Designing a minibinder for a Clostridium zinc finger CGNR domain-containing protein

Target sequence, possibly a single domain of the protein: MDLICFDFINSKWYKEQDGIEPFTKQEWVNKFLITWNLATLPIAEQEDLNELINLRDLLVSIVEHIQERGSISREHIVELNNFMSKTPVYRKIQVYEKQLVLDYECSFYNWKHVINRILGSFAELICNHSIDNIKVCENSSCRFVFYDSSKNHSKRWCCDTCRNLIKVRNFRAKHKEKFK

Starting binder, 94 residues: QREEDRRRALRLLQYAVAQYAQENGRPREPSEAFIDDDGRLRVEGASEEETRAAIRSFVESFRSDRLGRRTLRRFYRHAKPHLTDELRELFRDV

A model of the two together, with the target as the first chain:
């Protein structure tokens, strides 16, 4: 299950790799926005950039708490609601694939719209899906946050690429030891 | 989910053609992307050759990082039956 909130949380990895905040890099921002069908925007000014960074830190801390405790704390809910209060939305009935959907829209067309989309995605996730299926990739070189949609809740890696890399590594380690 | 993936893939194609045109000194407004009667991906007002070149440039630009590669893999899942063998080869290492 691909969600904008996961790509947003996982943007932390780029900062850790380069030492440079990815939301200050126009090329990266363009890729992020077009991936989610959002209009291109210039690099966020400091106020909106701080909000993006603060929101990412919050969402990361919530995922960490879920991994450690299996729950979301009251304090985290208060912080999420504080963010959401800055980007109010209105209800709208939409039709998607012959199905009626209650949608929530905001009137912003700037970075506040993007923040609203991320918050809405994360709120939908934690309210309407099992938080026990929010996982961190077991490939130590990856550590991406993802949703485990498998029937057994047994998915350990974010994608087949990471799973295959670990399988190849383990196969090579066994064969080296066998022929020592 | 399939209809949203289709819309996303077509919007990415619109972006790719518009970006390619801009980079080659011929900027134009984004035009509608569609699948023609032969089952090929097209953009209104773009030649088949321009569309192929735009897809090549798009792949080269997006393959440089994990977000870009993931986006390309999602695009390819929908686009694969509508691409020539030459274009499919661009995605082999993505």
């Amino acid at each position: 299950m691909d969600l904008i909130c996961f790509d947003f949380i996982n943007s932390k990895w780029y900062k850790e790799q380069d030492g440079i905040e990815p939301f200050t890099k126009q090329e990266w921002v363009n890729k992020f926005l077009i991936t989610w069908n959002l209009a291109t925007l210039p690099i966020a000014e400091q106020e909106d950039l701080n909000e993006l960074i603060n929101l990412r830190d919050l969402l990361v801390s919530i995922v960490e708490h879920i991994q450690e405790r299996g729950s979301i704390s009251r304090e985290h809910i208060v912080e999420l609601n504080n963010f959401m209060s800055k980007t109010p939305v209105y209800r709208k009935i939409q039709v998607y694939e012959k199905q009626l959907v209650l949608d929530y829209e905001c009137s912003f067309y700037n970075w506040k719209h993007v923040i609203n989309r991320i918050l809405g995605s994360f709120a939908e996730l934690i309210c309407n899906h099992s938080i026990d299926n929010i996982k961190v990739c077991e490939n130590s070189s990856c550590r991406f946050v993802f949703y485990d949609s498998s029937k057994n809740h047994s998915k350990r890696w974010c994608c087949d690429t990471c799973r295959n890399l670990i399988k190849v590594r383990n196969f090579r380690a066994k064969h080296k030891e066998k022929f020592k | 989910q399939r209809e949203e993936d289709r819309r996303r893939a077509l919007r990415l194609l619109q972006y790719a053609v518009a970006q390619y045109a801009q980079e080659n000194g011929r900027p134009r407004e984004p035009s509608e992307a569609f699948i023609d009667d032969d089952g090929r991906l097209r953009v209104e007002g773009a030649s088949e050759e321009e569309t192929r070149a735009a897809i090549r440039s798009f792949v080269e630009s997006f393959r440089s990082d994990r977000l870009g590669r993931r986006t390309l893999r999602r695009f390819y899942r929908h686009a694969k039956p509508h691409l020539t063998d030459e274009l499919r080869e661009l995605f082999r290492d993505v």

The target site combines the hydrophobic residues Tyr14, Trp28, Phe32, Ile34, Trp36 and Phe144 with polar Thr35, basic Lys31, and acidic Asp2 and Asp7. All structures and outcomes here are computed, and none comes from an experiment. Each variant is made from and compared with the template, the best design so far.

1. Q: What do F62Y, in helix 2, and D65S, in the following loop, do together? A: They are expected to reduce affinity, so the template stays. Binder Tyr62 keeps target Lys31 but loses Ile34. Ser65 only grazes Lys31, giving up the aspartate's salt bridge to it and hydrogen bond to target Tyr14. Either substitution could be responsible.

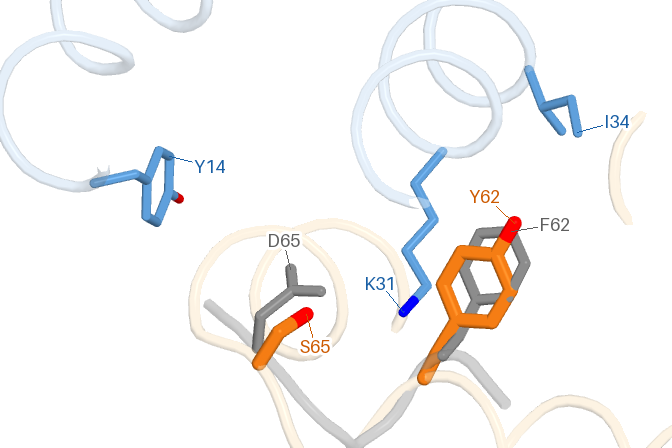
F62Y and D65S, with old side chains gray, new ones orange, and target Tyr14, Lys31 and Ile34 blue. Dashes in these pictures mark polar contacts in a single prediction; some don't hold up in repeat predictions, and the text doesn't count them.

2. Q: How does D65Y fare alongside R70G, in helix 3? A: The calculation strongly disfavors the pair. In the template, binder Asp65 pairs with target Lys31, and binder Arg70 with target Asp2 and Asp7. The variant cannot be placed reliably, plausibly because these complementary charges are gone. Glycine may also weaken the helix.

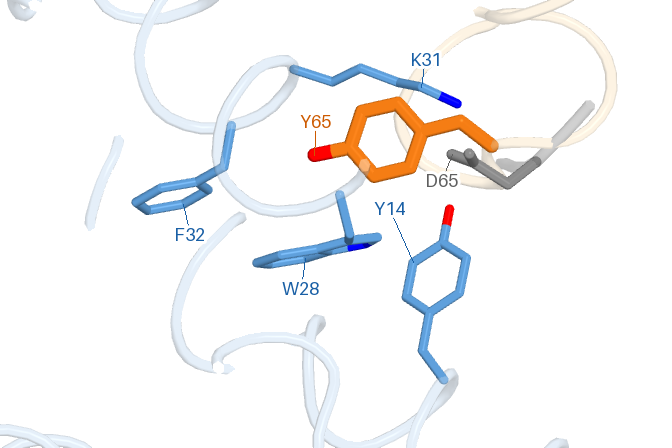
D65Y with target Tyr14, Trp28, Lys31 and Phe32.

3. Q: What follows from R66K, in helix 3? A: Predicted affinity is essentially unchanged, and the template stays. Lysine still rests against target Cys142 and Phe144, but lacks arginine's Trp13 contact and backbone hydrogen bond to Tyr14, suggesting that those add little.

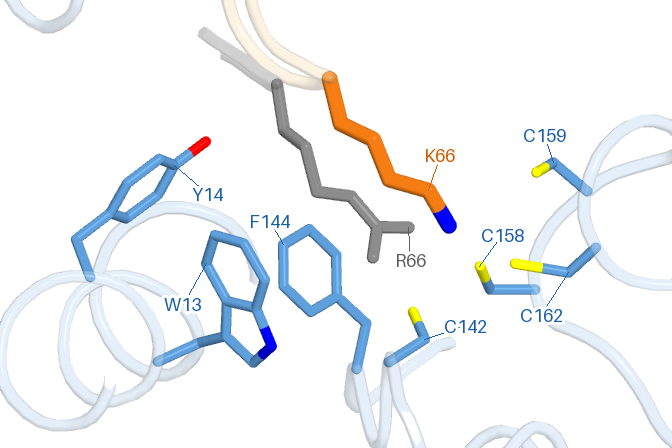
R66K with target Trp13, Tyr14, Cys142 and Phe144.

4. Q: What happens with E4S, in helix 1, and S61N, in helix 2? A: This variant is expected to enhance affinity and becomes the template. Binder position 4 has no lasting target contact before or after, and Asn61 makes the same backbone hydrogen bond to target Lys31 as serine. The contacts do not explain the gain.

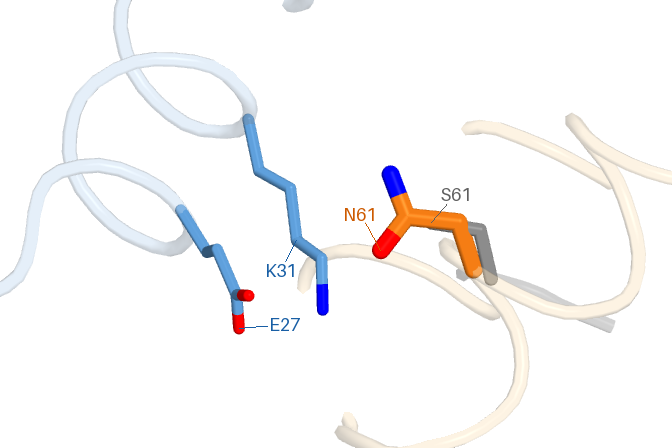
S61N with target Glu27 and Lys31.

5. Q: What is the effect of F62K? A: It is predicted to destabilize the complex greatly and is dropped. Binder Phe62 lies against target Lys31, whose long hydrocarbon stem suits an aromatic neighbour. With lysine, no dependable binding arrangement emerges, perhaps because repulsion between positive charges replaces that packing.

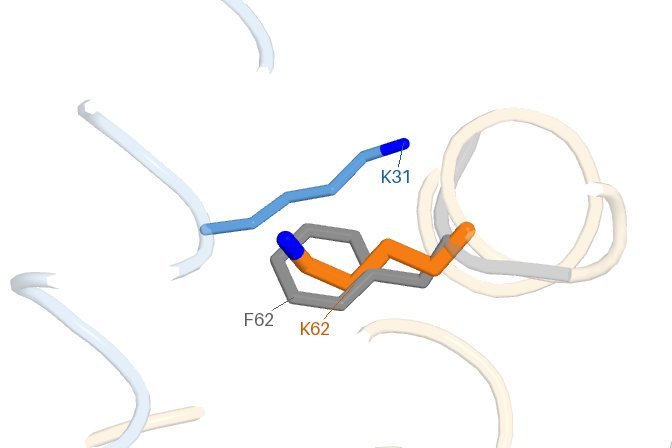
F62K overlaid on the template's pose, with target Lys31.

6. Q: How does S64D, in helix 2, compare? A: It is disfavored by the calculation. Binder Ser64 hydrogen-bonds to target Lys31, whereas Asp64 finds no steady partner, and neighbouring Asp65 loses its salt bridge to that lysine. The added acid seems to disturb the existing arrangement, despite its complementary charge.

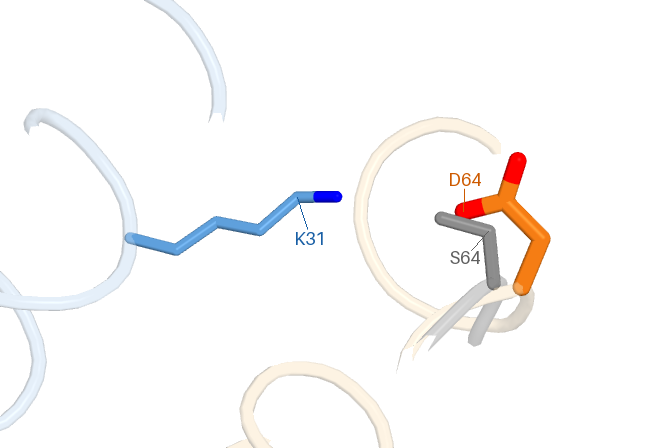
S64D with target Lys31.

7. Q: What comes of combining F62L and R70G? A: A large drop in affinity is expected. Binder Leu62 still meets target Lys31, but Gly70 forfeits the salt bridges to target Asp2 and Asp7. Binder Asn61 and Ser64 also lose their hydrogen bonds to Lys31. R70G is a likely contributor, though it is not tested alone.

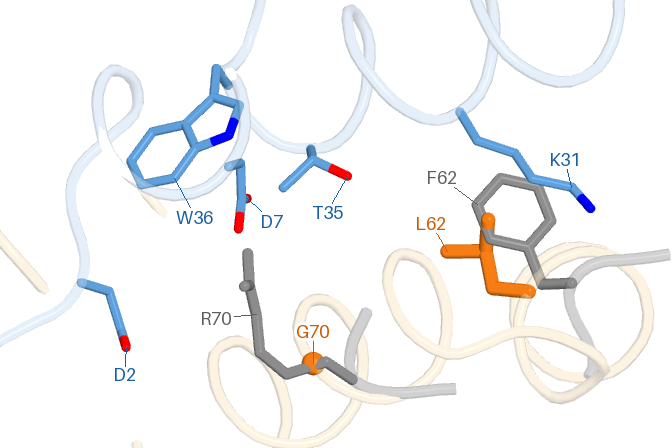
R70G and F62L with target Asp2, Asp7 and Lys31.

8. Q: What about R66T with L67V, its neighbour in helix 3? A: The pair is strongly disfavored by the calculation. Binder Leu67 nestles among target Asp7, Trp28, Lys31 and Phe32, while the shorter valine misses Asp7 and Phe32. Position 66 trades target Phe144 for Tyr14, the binder shifts, and its Arg70 loses the salt bridge to Asp7. An underfilled pocket may be the cause.

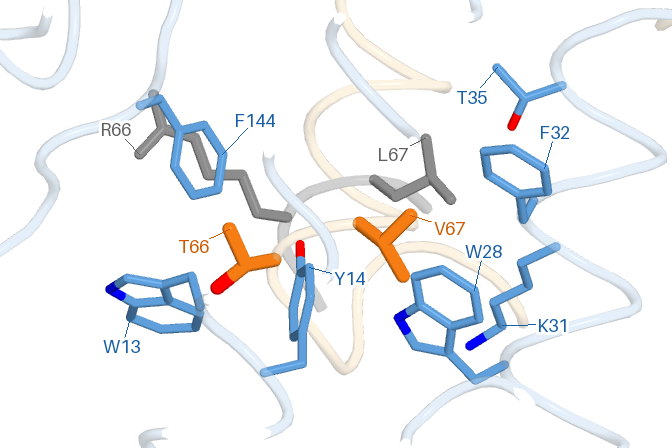
L67V and R66T with target Tyr14, Trp28, Lys31, Phe32 and Phe144.

9. Q: What does L67S do? A: It is predicted to destabilize the complex severely. Serine keeps the backbone hydrogen bond to target Tyr14 and leans on that residue, but loses Asp7, Trp28, Lys31 and Phe32. This single substitution suggests that the pocket needs a bulky, largely nonpolar side chain.

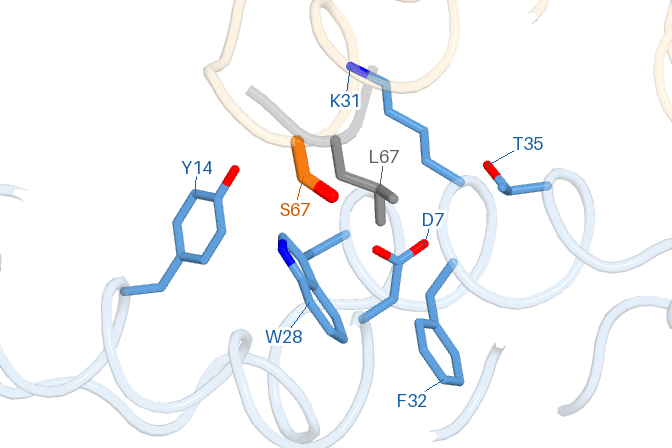
L67S with target Asp7, Tyr14, Trp28, Lys31 and Phe32.

10. Q: How do L67Y and T71V, both in helix 3, fare? A: They are predicted to stabilize the complex and join the template. Binder Tyr67 retains leucine's packing partners, exchanges the backbone bond to target Tyr14 for packing, and hydrogen-bonds to Asp7. Val71 stays against target Thr35 without threonine's hydrogen bond, while binder Arg70 loses its bridge to Asp7. A hydroxyl-tipped ring plausibly suits an aromatic pocket with an acidic edge, but neither substitution can be credited alone.

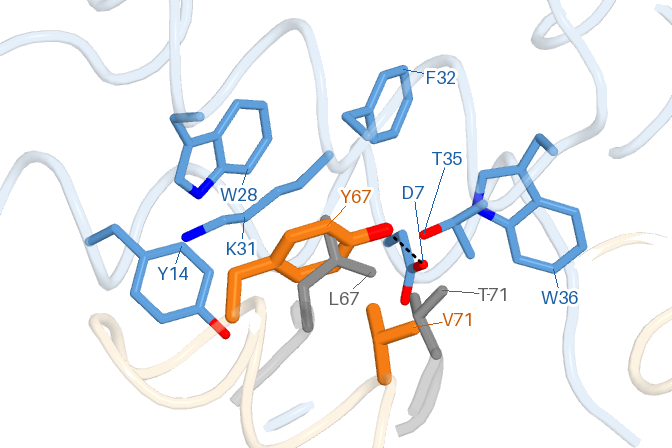
L67Y and T71V with target Asp7, Tyr14, Trp28, Phe32 and Thr35.

11. Q: What results from L10I, in helix 1, plus R74L, in helix 3? A: They are expected to reduce affinity sharply. Binder position 10 has no persistent target contact in either form. Arg74 forms salt bridges with target Asp2 and Asp7 that leucine cannot, and binder Arg77 also loses its bridge to Asp2. Lost charge pairing is the likelier explanation.

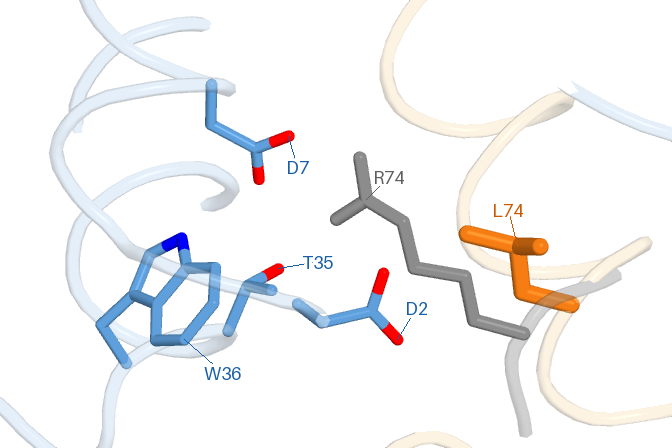
R74L with target Asp2, Asp7, Thr35 and Trp36.

12. Q: How does Y15F, in helix 1, perform with S64A? A: The calculation disfavors this variant, in which each position loses a hydroxyl. The ring at binder position 15 moves from target Ile34 to Asn37, and Ala64 loses the hydrogen bond to target Lys31. The latter echoes S64D, although either change may matter.

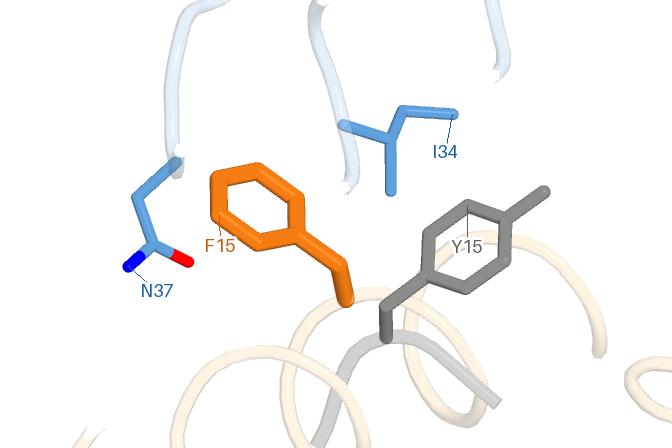
Y15F with target Ile34 and Asn37.

13. Q: What is the outcome of Y15H? A: It is favored by the calculation and enters the template. Histidine, a smaller and more polar ring, sits against target Ile34 as tyrosine does, so the contacts leave the improvement unexplained.

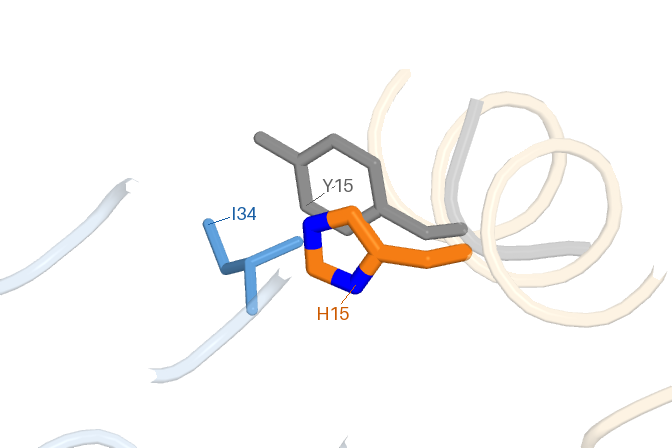
Y15H with target Ile34.

14. Q: What happens when R8Y, in helix 1, accompanies R70K? A: The pair is predicted to destabilize the complex. Binder position 8 swaps a salt bridge to target Asp2 and contact with Trp36 for a hydrogen bond to Thr35. Position 70 leaves target Phe144 and pairs with Asp7, while binder Tyr67 loses the hydrogen bond to Trp36 present in this template. The new contacts apparently do not repay the losses.

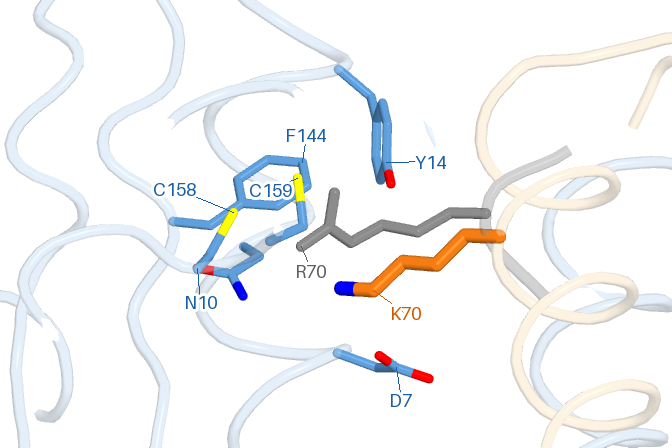
R70K with target Asp7, Tyr14 and Phe144.

15. Q: What do E3K, in helix 1, and G68M, in helix 3, bring? A: They are expected to reduce affinity greatly. Binder Glu3 lies near target Glu97, so reversing its charge looks helpful, yet the variant has no reliable placement. Binder Gly68 just brushes target Lys31, and methionine may crowd that spot, but the cause is unresolved.

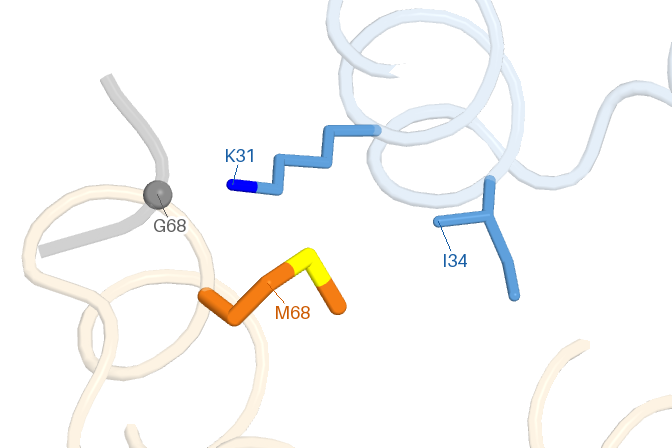
G68M with target Lys31 and Ile34.

16. Q: How does R7Q, in helix 1, fare with Y67N? A: The calculation heavily disfavors the combination. Binder Arg7 only skims target Tyr96 and Glu97, whereas Tyr67 fills the aromatic pocket. No trustworthy arrangement is found for the variant, and the missing ring is the stronger suspect.

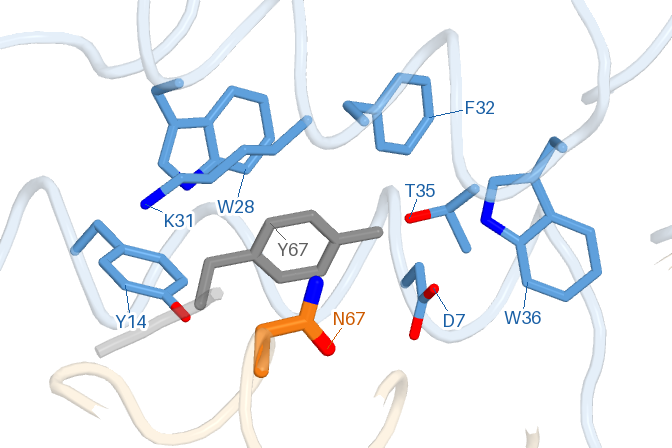
Y67N with target Asp7, Tyr14, Trp28, Lys31 and Phe32.

17. Q: What does Y67N do by itself? A: It is predicted to destabilize the complex greatly, so the template stays. Asparagine still hydrogen-bonds to target Asp7 and touches Tyr14, but loses Trp28, Lys31, Phe32 and the bond to Trp36. The binder shifts, and its Ser64 releases Lys31. Bonding to Asp7 apparently cannot replace filling the pocket.

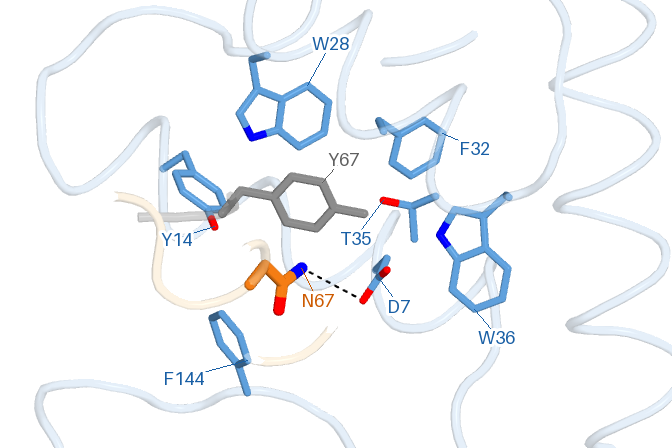
Y67N with target Asp7, Tyr14, Trp28, Phe32 and Trp36.

The best design carries E4S, Y15H, S61N, L67Y and T71V. It is strongly favored over the start by the calculation, and its interface is modelled with confidence.

Final binder: QRESDRRRALRLLQHAVAQYAQENGRPREPSEAFIDDDGRLRVEGASEEETRAAIRSFVENFRSDRYGRRVLRRFYRHAKPHLTDELRELFRDV

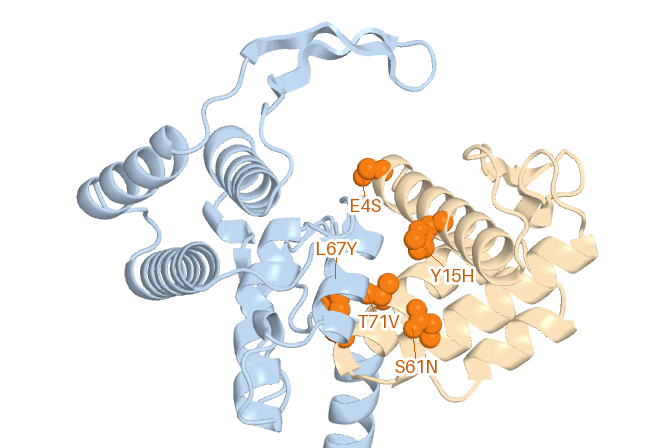
The final complex, with the target pale blue, the binder pale orange, and side chains that differ from the start as orange spheres.

The predictions favor, most clearly, a large side chain at binder position 67, among target Tyr14, Trp28, Lys31 and Phe32. Leucine serves, and tyrosine, introduced with Val71, also hydrogen-bonds to Asp7 and Trp36. Around target Lys31, they favor the binder's aromatic Phe62, hydrogen-bonding Ser64 and acidic Asp65. Near target Asp2 and Asp7, they favor keeping arginines at binder positions 8, 70 and 74, though that evidence comes from paired substitutions, and Arg70 ends up against target Phe144. Binder Arg77, which is untested, also pairs with Asp2. Binder Leu12 and His15 cover target Ile34, with histidine preferred to tyrosine, while position 66 accepts arginine or lysine.

The predictions argue against small polar residues at binder position 67, lysine at 62 and aspartate at 64. Less certainly, they discourage adding bulk at 68 or removing the charges at 65, 70 and 74.